# Mutations at the interface of a minibinder designed against EspC

A target tyrosine, reached by side chains from two different binder helices, lay within a largely helical site on the excreted virulence factor EspC (type VII ESX diderm) of Actinoplanes philippinensis. The binder was a 75-residue design with three helices. All structures and binding outcomes were computed by structure prediction, and none was measured experimentally.

Target sequence: MLHNGTAVDIRSLEDFHDTLTARLAEVDAALRMATTLADRRPALGTFADAVRVEGTYATLNSGYRLHLEQLREAILTTRQATGDIIANYRGAEESIQLSADVVADRLDGGVLDA

Starting binder sequence: MSAAELIAEKMRQIAREALRGSEGLKELVEELLDEEITPERREYLREFLEFLTGEEGQAFLDFFSKYADYDPFAQ

Predicted structure:
Amino acid sequence: MLHNGTAVDIRSLEDFHDTLTARLAEVDAALRMATTLADRRPALGTFADAVRVEGTYATLNSGYRLHLEQLREAILTTRQATGDIIANYRGAEESIQLSADVVADRLDGGVLDA
Amino acid sequence: MSAAELIAEKMRQIAREALRGSEGLKELVEELLDEEITPERREYLREFLEFLTGEEGQAFLDFFSKYADYDPFAQ
Repeated sequence: MLHNGTAVDIRSLEDFHDTLTARLAEVDAALRMATTLADRRPALGTFADAVRVEGTYATLNSGYRLHLEQLREAILTTRQATGDIIANYRGAEESIQLSADVVADRLDGGVLDA
Repeated sequence: MSAAELIAEKMRQIAREALRGSEGLKELVEELLDEEITPERREYLREFLEFLTGEEGQAFLDFFSKYADYDPFAQ
């Protein structure tokens, strides 16, 4: 039943959209944590081990933030696309109803069982 | 591969890489602390180890631990 499958698909798309919103909030929280940790990094001075440790952490933290930002953009893009699909399904349902009304009007002259 | 599967795999990949990177840095600091170093340098490295393993550092790692085997689209 494609119409029932369409109605279930729309609900599934809405659930997916809501899930993407929740995951976005989690990624944004992770980005804030990474930024806070970068700001709170201890100053170790200038001896070689300190430079090595600080440099390694800076690279890791920058990598975390870059990857989380890429993930954030993917989530936003997917959420927008999901929303557009939901809107298209709603528009198609409205068009089907208008077409059904036209068919009902054309059948009115031959079928009077109400 | 669906968009949901791509996002989930990316989240797991990021989490696993973050956990591996954090463990590697922790091990580096611990290795340096085992070397013959001055008390001043030892204190600085211990402070950095506490930064990595303390409350805020652990909260960040716990976040990634959740994602490492997590399906973000299941309840």

That tyrosine was target Y57. Each step mutated the parent sequence, meaning the best design up to that point. Mutations always refer to the binder.

## Step 1: G21M, Y44W, F60L

Predicted affinity after G21M, Y44W and F60L was greatly reduced. In helix 1, M21 reached target L60, but W44 in helix 2 lost target F47. In helix 3, binder L60 kept target Y64 while giving up M33, A34 and L37. These losses probably outweighed the gain, and the starting design remained the parent.

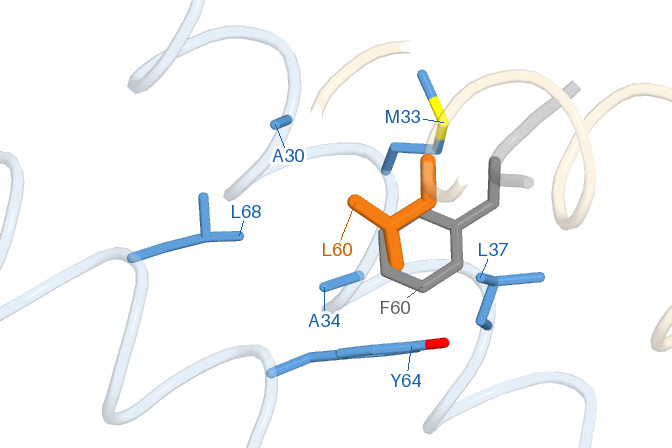
F60L near target M33, A34, L37 and Y64, with the old side chain gray, the new one orange and target residues blue. In every panel, a dashed line is a polar contact in that particular model; some don't hold up in repeat predictions, and the text doesn't count them.

## Step 2: M11F, F60L

M11F and F60L presumably made the binder superior to its parent in predicted binding. In helix 1, M11 had met only target L71, whereas the broader phenylalanine also reached R23, V27 and I75. This time binder L60 preserved its predecessor's contacts and added target A30. Fuller hydrophobic packing may explain the gain, although neither mutation was isolated. Both were carried forward.

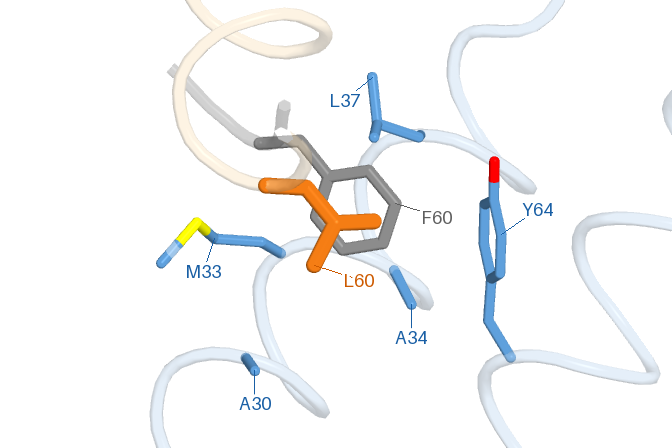
F60L beside target A30, M33, A34, L37 and Y64.

## Step 3: L28V, E56A

The predicted effect of L28V and E56A was that modelled binding became much weaker. The shorter V28 in helix 1 left target R52 and only grazed V53. In helix 3, alanine removed the carboxylate that had formed a salt bridge with target R40. Either loss could have been responsible, and the variant was discarded.

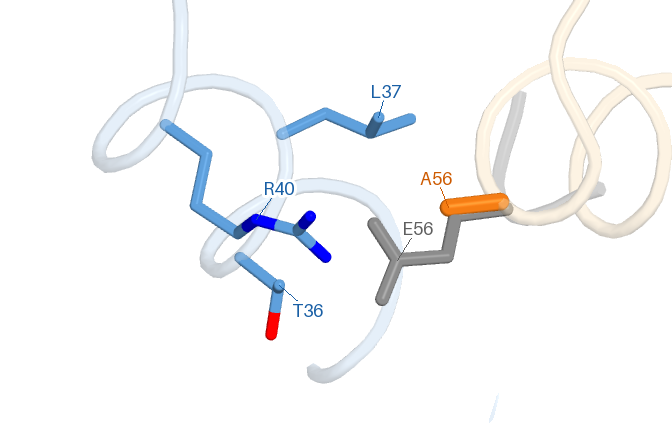
E56A near target T36, L37 and R40.

## Step 4: R41T, F64L

Under R41T and F64L, modelled affinity moved sharply downward. Threonine in helix 2 lost the arginine's contact with target F47, and L64 in helix 3 met target L71 in place of Y64 and L68. The whole binder shifted, suggesting that one or both larger side chains had helped to seat it. The parent was retained.

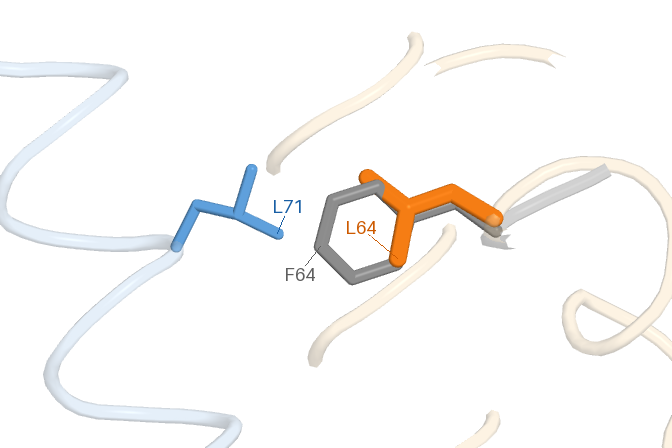
F64L near target L71, with the old binder laid onto the new pose.

## Step 5: L25F, L61A

In silico, the affinity of the L25F/L61A variant declined relative to the parent. F25 in helix 1 kept target V53, T56 and Y57 and added L60, while A61 in helix 3 lost a marginal contact. However, binder L28, V29 and F51 separated from target R52, V53 and Y57, respectively. The ring may have displaced neighbouring packing, and neither mutation was kept.

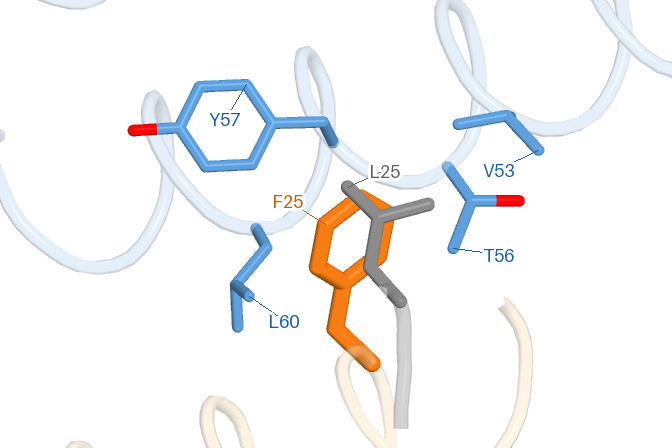
L25F beside target V53, T56, Y57 and L60.

## Step 6: F48M, F64L, F73Y

Computed affinity after F48M, F64L and F73Y was much reduced. The flexible M48 in helix 2 retained target P42, V53 and Y57 but lost R41 and E54. Binder L64 again abandoned target Y64 and L68, while loop position 73 had no stable contact before or after. Removing two interfacial rings was the likelier cause, and the parent stood.

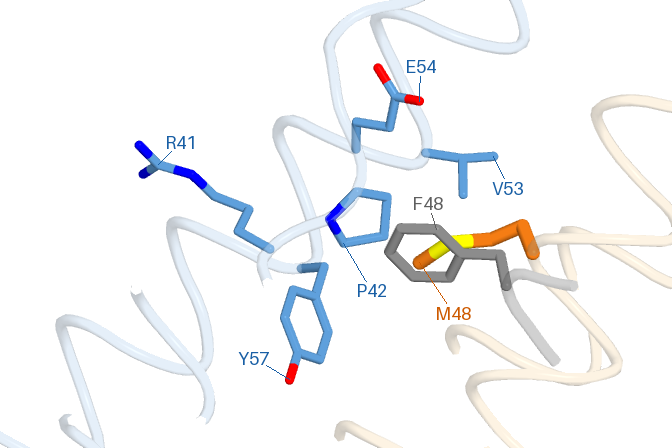
F48M among target R41, P42, V53, E54 and Y57.

## Step 7: I7Y, F11L, L28K

I7Y, F11L and L28K left the binder far inferior to its parent in predicted binding. The variant could not be placed reliably, so its contacts offered no explanation. In the parent, I7 had met target I75 and T78, F11 had spanned the neighbouring patch, and L28 had rested against target R52. Crowding, lost packing and charge repulsion were the respective possibilities. The variant was dropped.

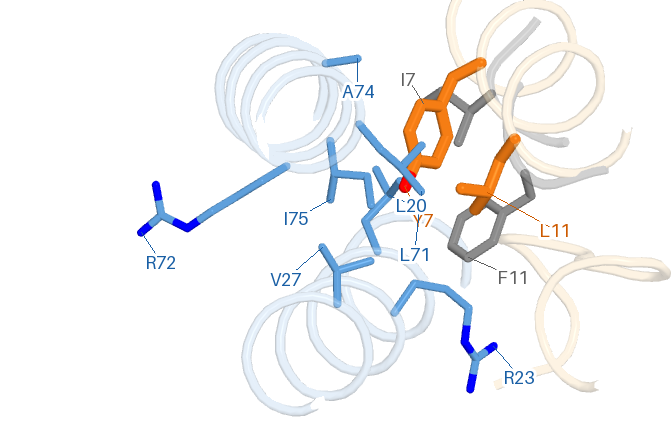
I7Y and F11L near target L20, R23, V27, L71 and I75, with the variant laid onto the earlier pose.

## Step 8: R41E, E56Q

With R41E and E56Q, binding was expected to be neither stronger nor weaker. Binder position 41 still touched target F47 despite the charge reversal, perhaps through its aliphatic stem. Q56 replaced the salt bridge to target R40 with a hydrogen bond, suggesting that a neutral polar partner could suffice. The parent was unchanged.

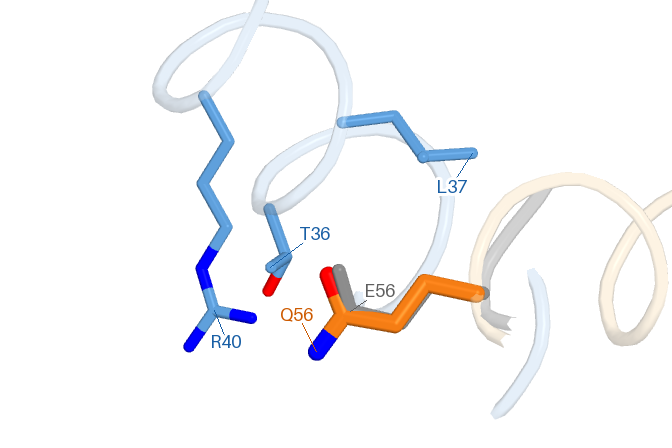
E56Q near target T36, L37 and R40.

## Step 9: Y44Q, L60Y

Under Y44Q and L60Y, predicted affinity fell steeply. Binder Y44 had touched target F47 and A50 and hydrogen-bonded to E54, whereas glutamine met only L44. Binder Y60 lost target A30 and brought a hydroxyl to a largely nonpolar patch. Nearby, binder F63 and F64 lost target L68 and Y64, respectively, possibly through crowding. Neither mutation was adopted.

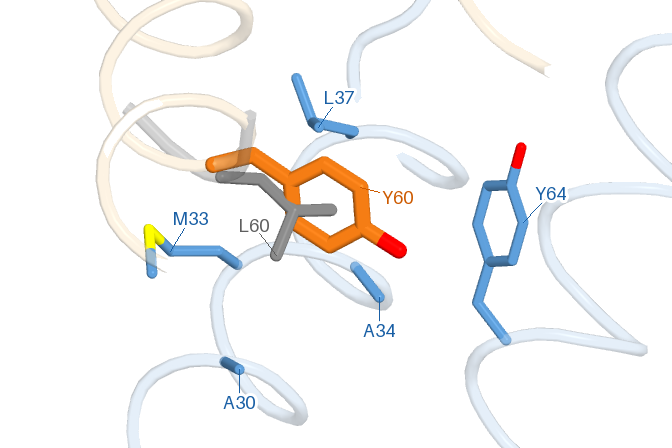
L60Y beside target A30, M33, A34, L37 and Y64.

## Step 10: G21Y, S22W, L61M

In silico, the G21Y/S22W/L61M variant fell far below the parent in affinity. Two small helix 1 residues became aromatics, both reaching target L60 and the tryptophan also Y57, while M61 made no lasting contact. Binder L25 lost target V53, and binder F63 lost target L68. The added bulk may have disturbed the fit between helices, and the variant was set aside.

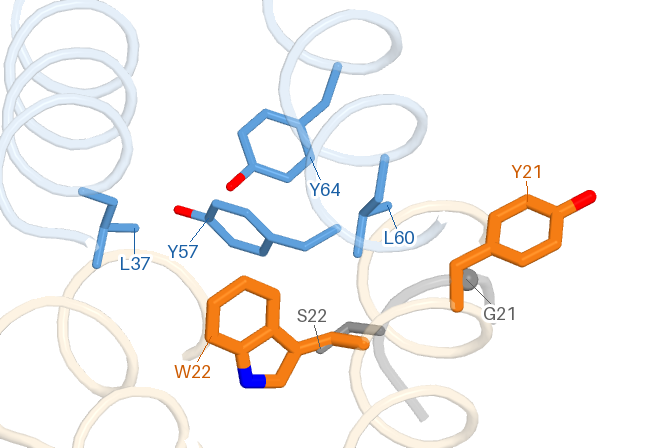
S22W and G21Y near target L37, Y57, L60 and Y64.

## Step 11: L52I, A59S, F63Y

Modelled affinity after L52I, A59S and F63Y was reduced. I52 in helix 2 still met target Y57, and S59 in helix 3 still only brushed target M33. The clearest change was at binder Y63, which kept target E26 and A30 but lost L68, perhaps because its hydroxyl suited that hydrophobic surface poorly. The parent was kept.

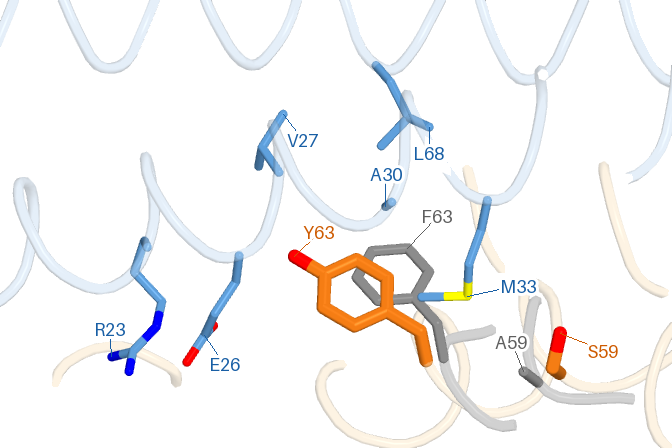
F63Y and A59S near target E26, A30, M33 and L68.

## Step 12: L6E, A18H, E56D

L6E, A18H and E56D were predicted to make the binder markedly inferior to its parent. In helix 1, position 6 stayed outside the interface, while H18 kept target Y64, added G63 and hydrogen-bonded to H67. D56 preserved the salt bridge to target R40. Although binder F63 lost target L68, the contacts did not readily explain so large a decline. The variant was discarded.

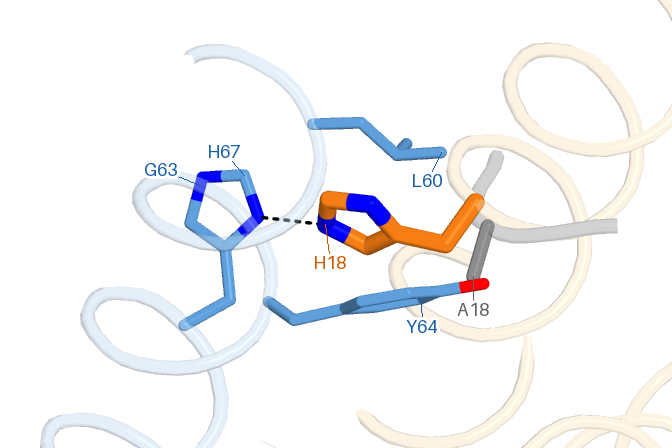
A18H beside target L60, G63, Y64 and H67.

## Step 13: L45Y, F51K, L60F

With L45Y, F51K and L60F, binding was predicted to become far weaker. In helix 2, Y45 gained a hydrogen bond to target D49. K51 hydrogen-bonded to the target backbone at L37 and R40, but lost R41 and P42 and placed a positive charge beside arginines. Binder F60 lost target A30, and helix 1 shed contacts with target R52 and V53. The polar gains apparently could not replace that packing, and the parent remained.

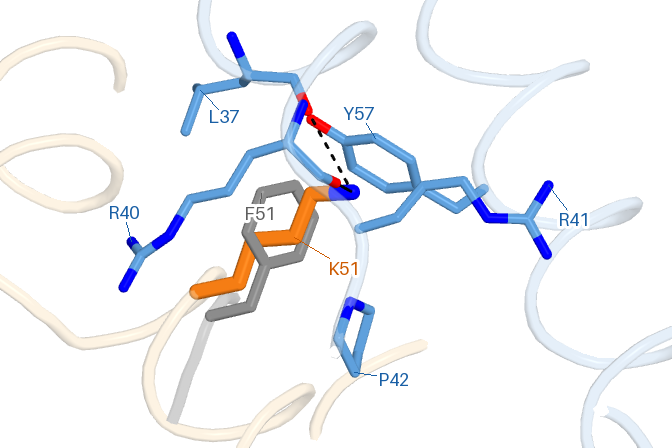
F51K among target L37, R40, R41, P42 and Y57.

## Step 14: G21N, R41K, F63Y

Under G21N, R41K and F63Y, computed affinity moved downward. N21 reached target L60 and K41 retained target F47, but Y63 again lost target L68. Helix 1 also lost some contact with target R52 and V53. The repeated decline cast suspicion on F63Y without isolating it, and nothing was carried forward.

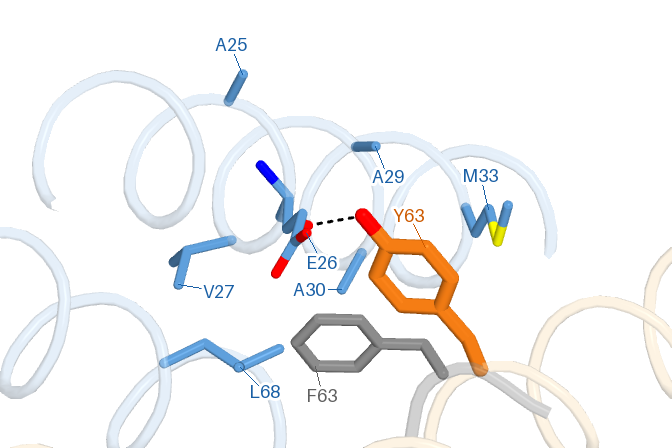
F63Y near target E26, V27, A30, M33 and L68.

## Step 15: A18N, Y44A, E56D

In silico, the affinity of the A18N/Y44A/E56D variant improved over the parent. N18 kept target Y64 and hydrogen-bonded to H67, while D56 maintained the bridge to target R40. A44 touched only target L44, so the tyrosine's contacts were dispensable here. Binder E17 and A59 also settled against target H67 and M33, respectively. Because step 12 had shown similar polar bonds, these alone could not explain the gain. All three mutations were carried forward.

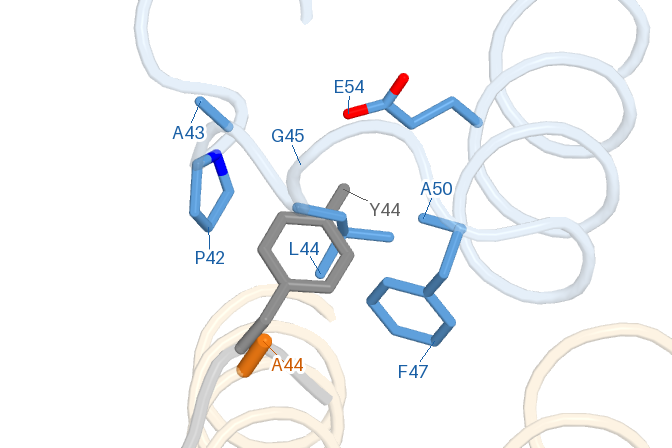
Y44A near target L44, F47, A50 and E54.

## Step 16: L32E, E47A, F51I

Predicted affinity after L32E, E47A and F51I was greatly reduced. E32 in helix 1 formed a salt bridge with target R52 but sat near the like-charged D49. In helix 2, A47 lost target P42, and I51 lost target L37, R41 and Y57. Repulsion and thinner packing may both have contributed, and the parent was retained.

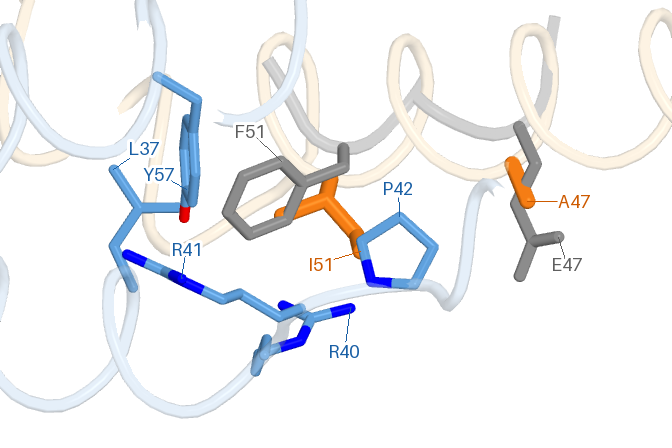
F51I and E47A near target L37, R40, R41, P42 and Y57.

## The final design and the preferences of EspC

The best design came from step 15 and carried M11F, A18N, Y44A, E56D and F60L. It had a confidently modelled interface and was predicted to bind far better than the starting design.

Final binder sequence: MSAAELIAEKFRQIARENLRGSEGLKELVEELLDEEITPERREALREFLEFLTGEDGQALLDFFSKYADYDPFAQ

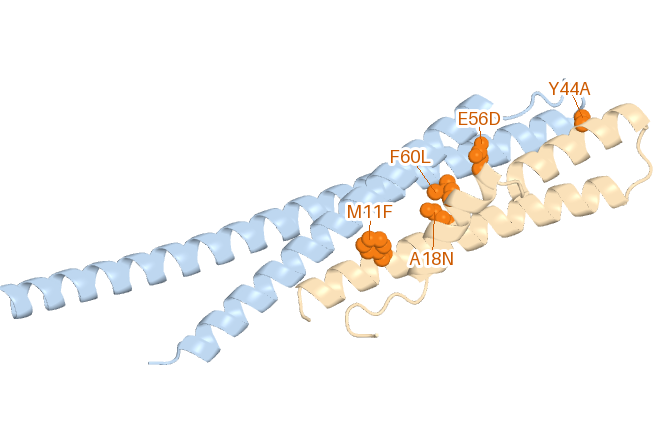
The final complex, with the target pale blue, the binder pale orange and side chains differing from the start as orange spheres.

Because mutations came in groups, individual preferences remained inferences. The predictions favored an extended hydrophobic interface, with binder F48 and F51 against target R41, P42 and Y57, and binder L25 also reaching Y57. They favored binder F11 across target V27, L71 and I75, with I7 alongside, leucine at binder position 60 against target A30, M33 and L37, and binder F63 and F64 against target L68.

Among polar contacts, the predictions favored an acid or amide at binder position 56 facing target R40, and accommodated asparagine at 18 facing target H67. Alanine sufficed at binder position 44. They argued against replacing the binder's interfacial phenylalanines at 48, 51 and 64, adding hydroxyl-bearing rings at 60 or 63, enlarging positions 21, 22 or 25, and placing an acid at 32 beside target D49.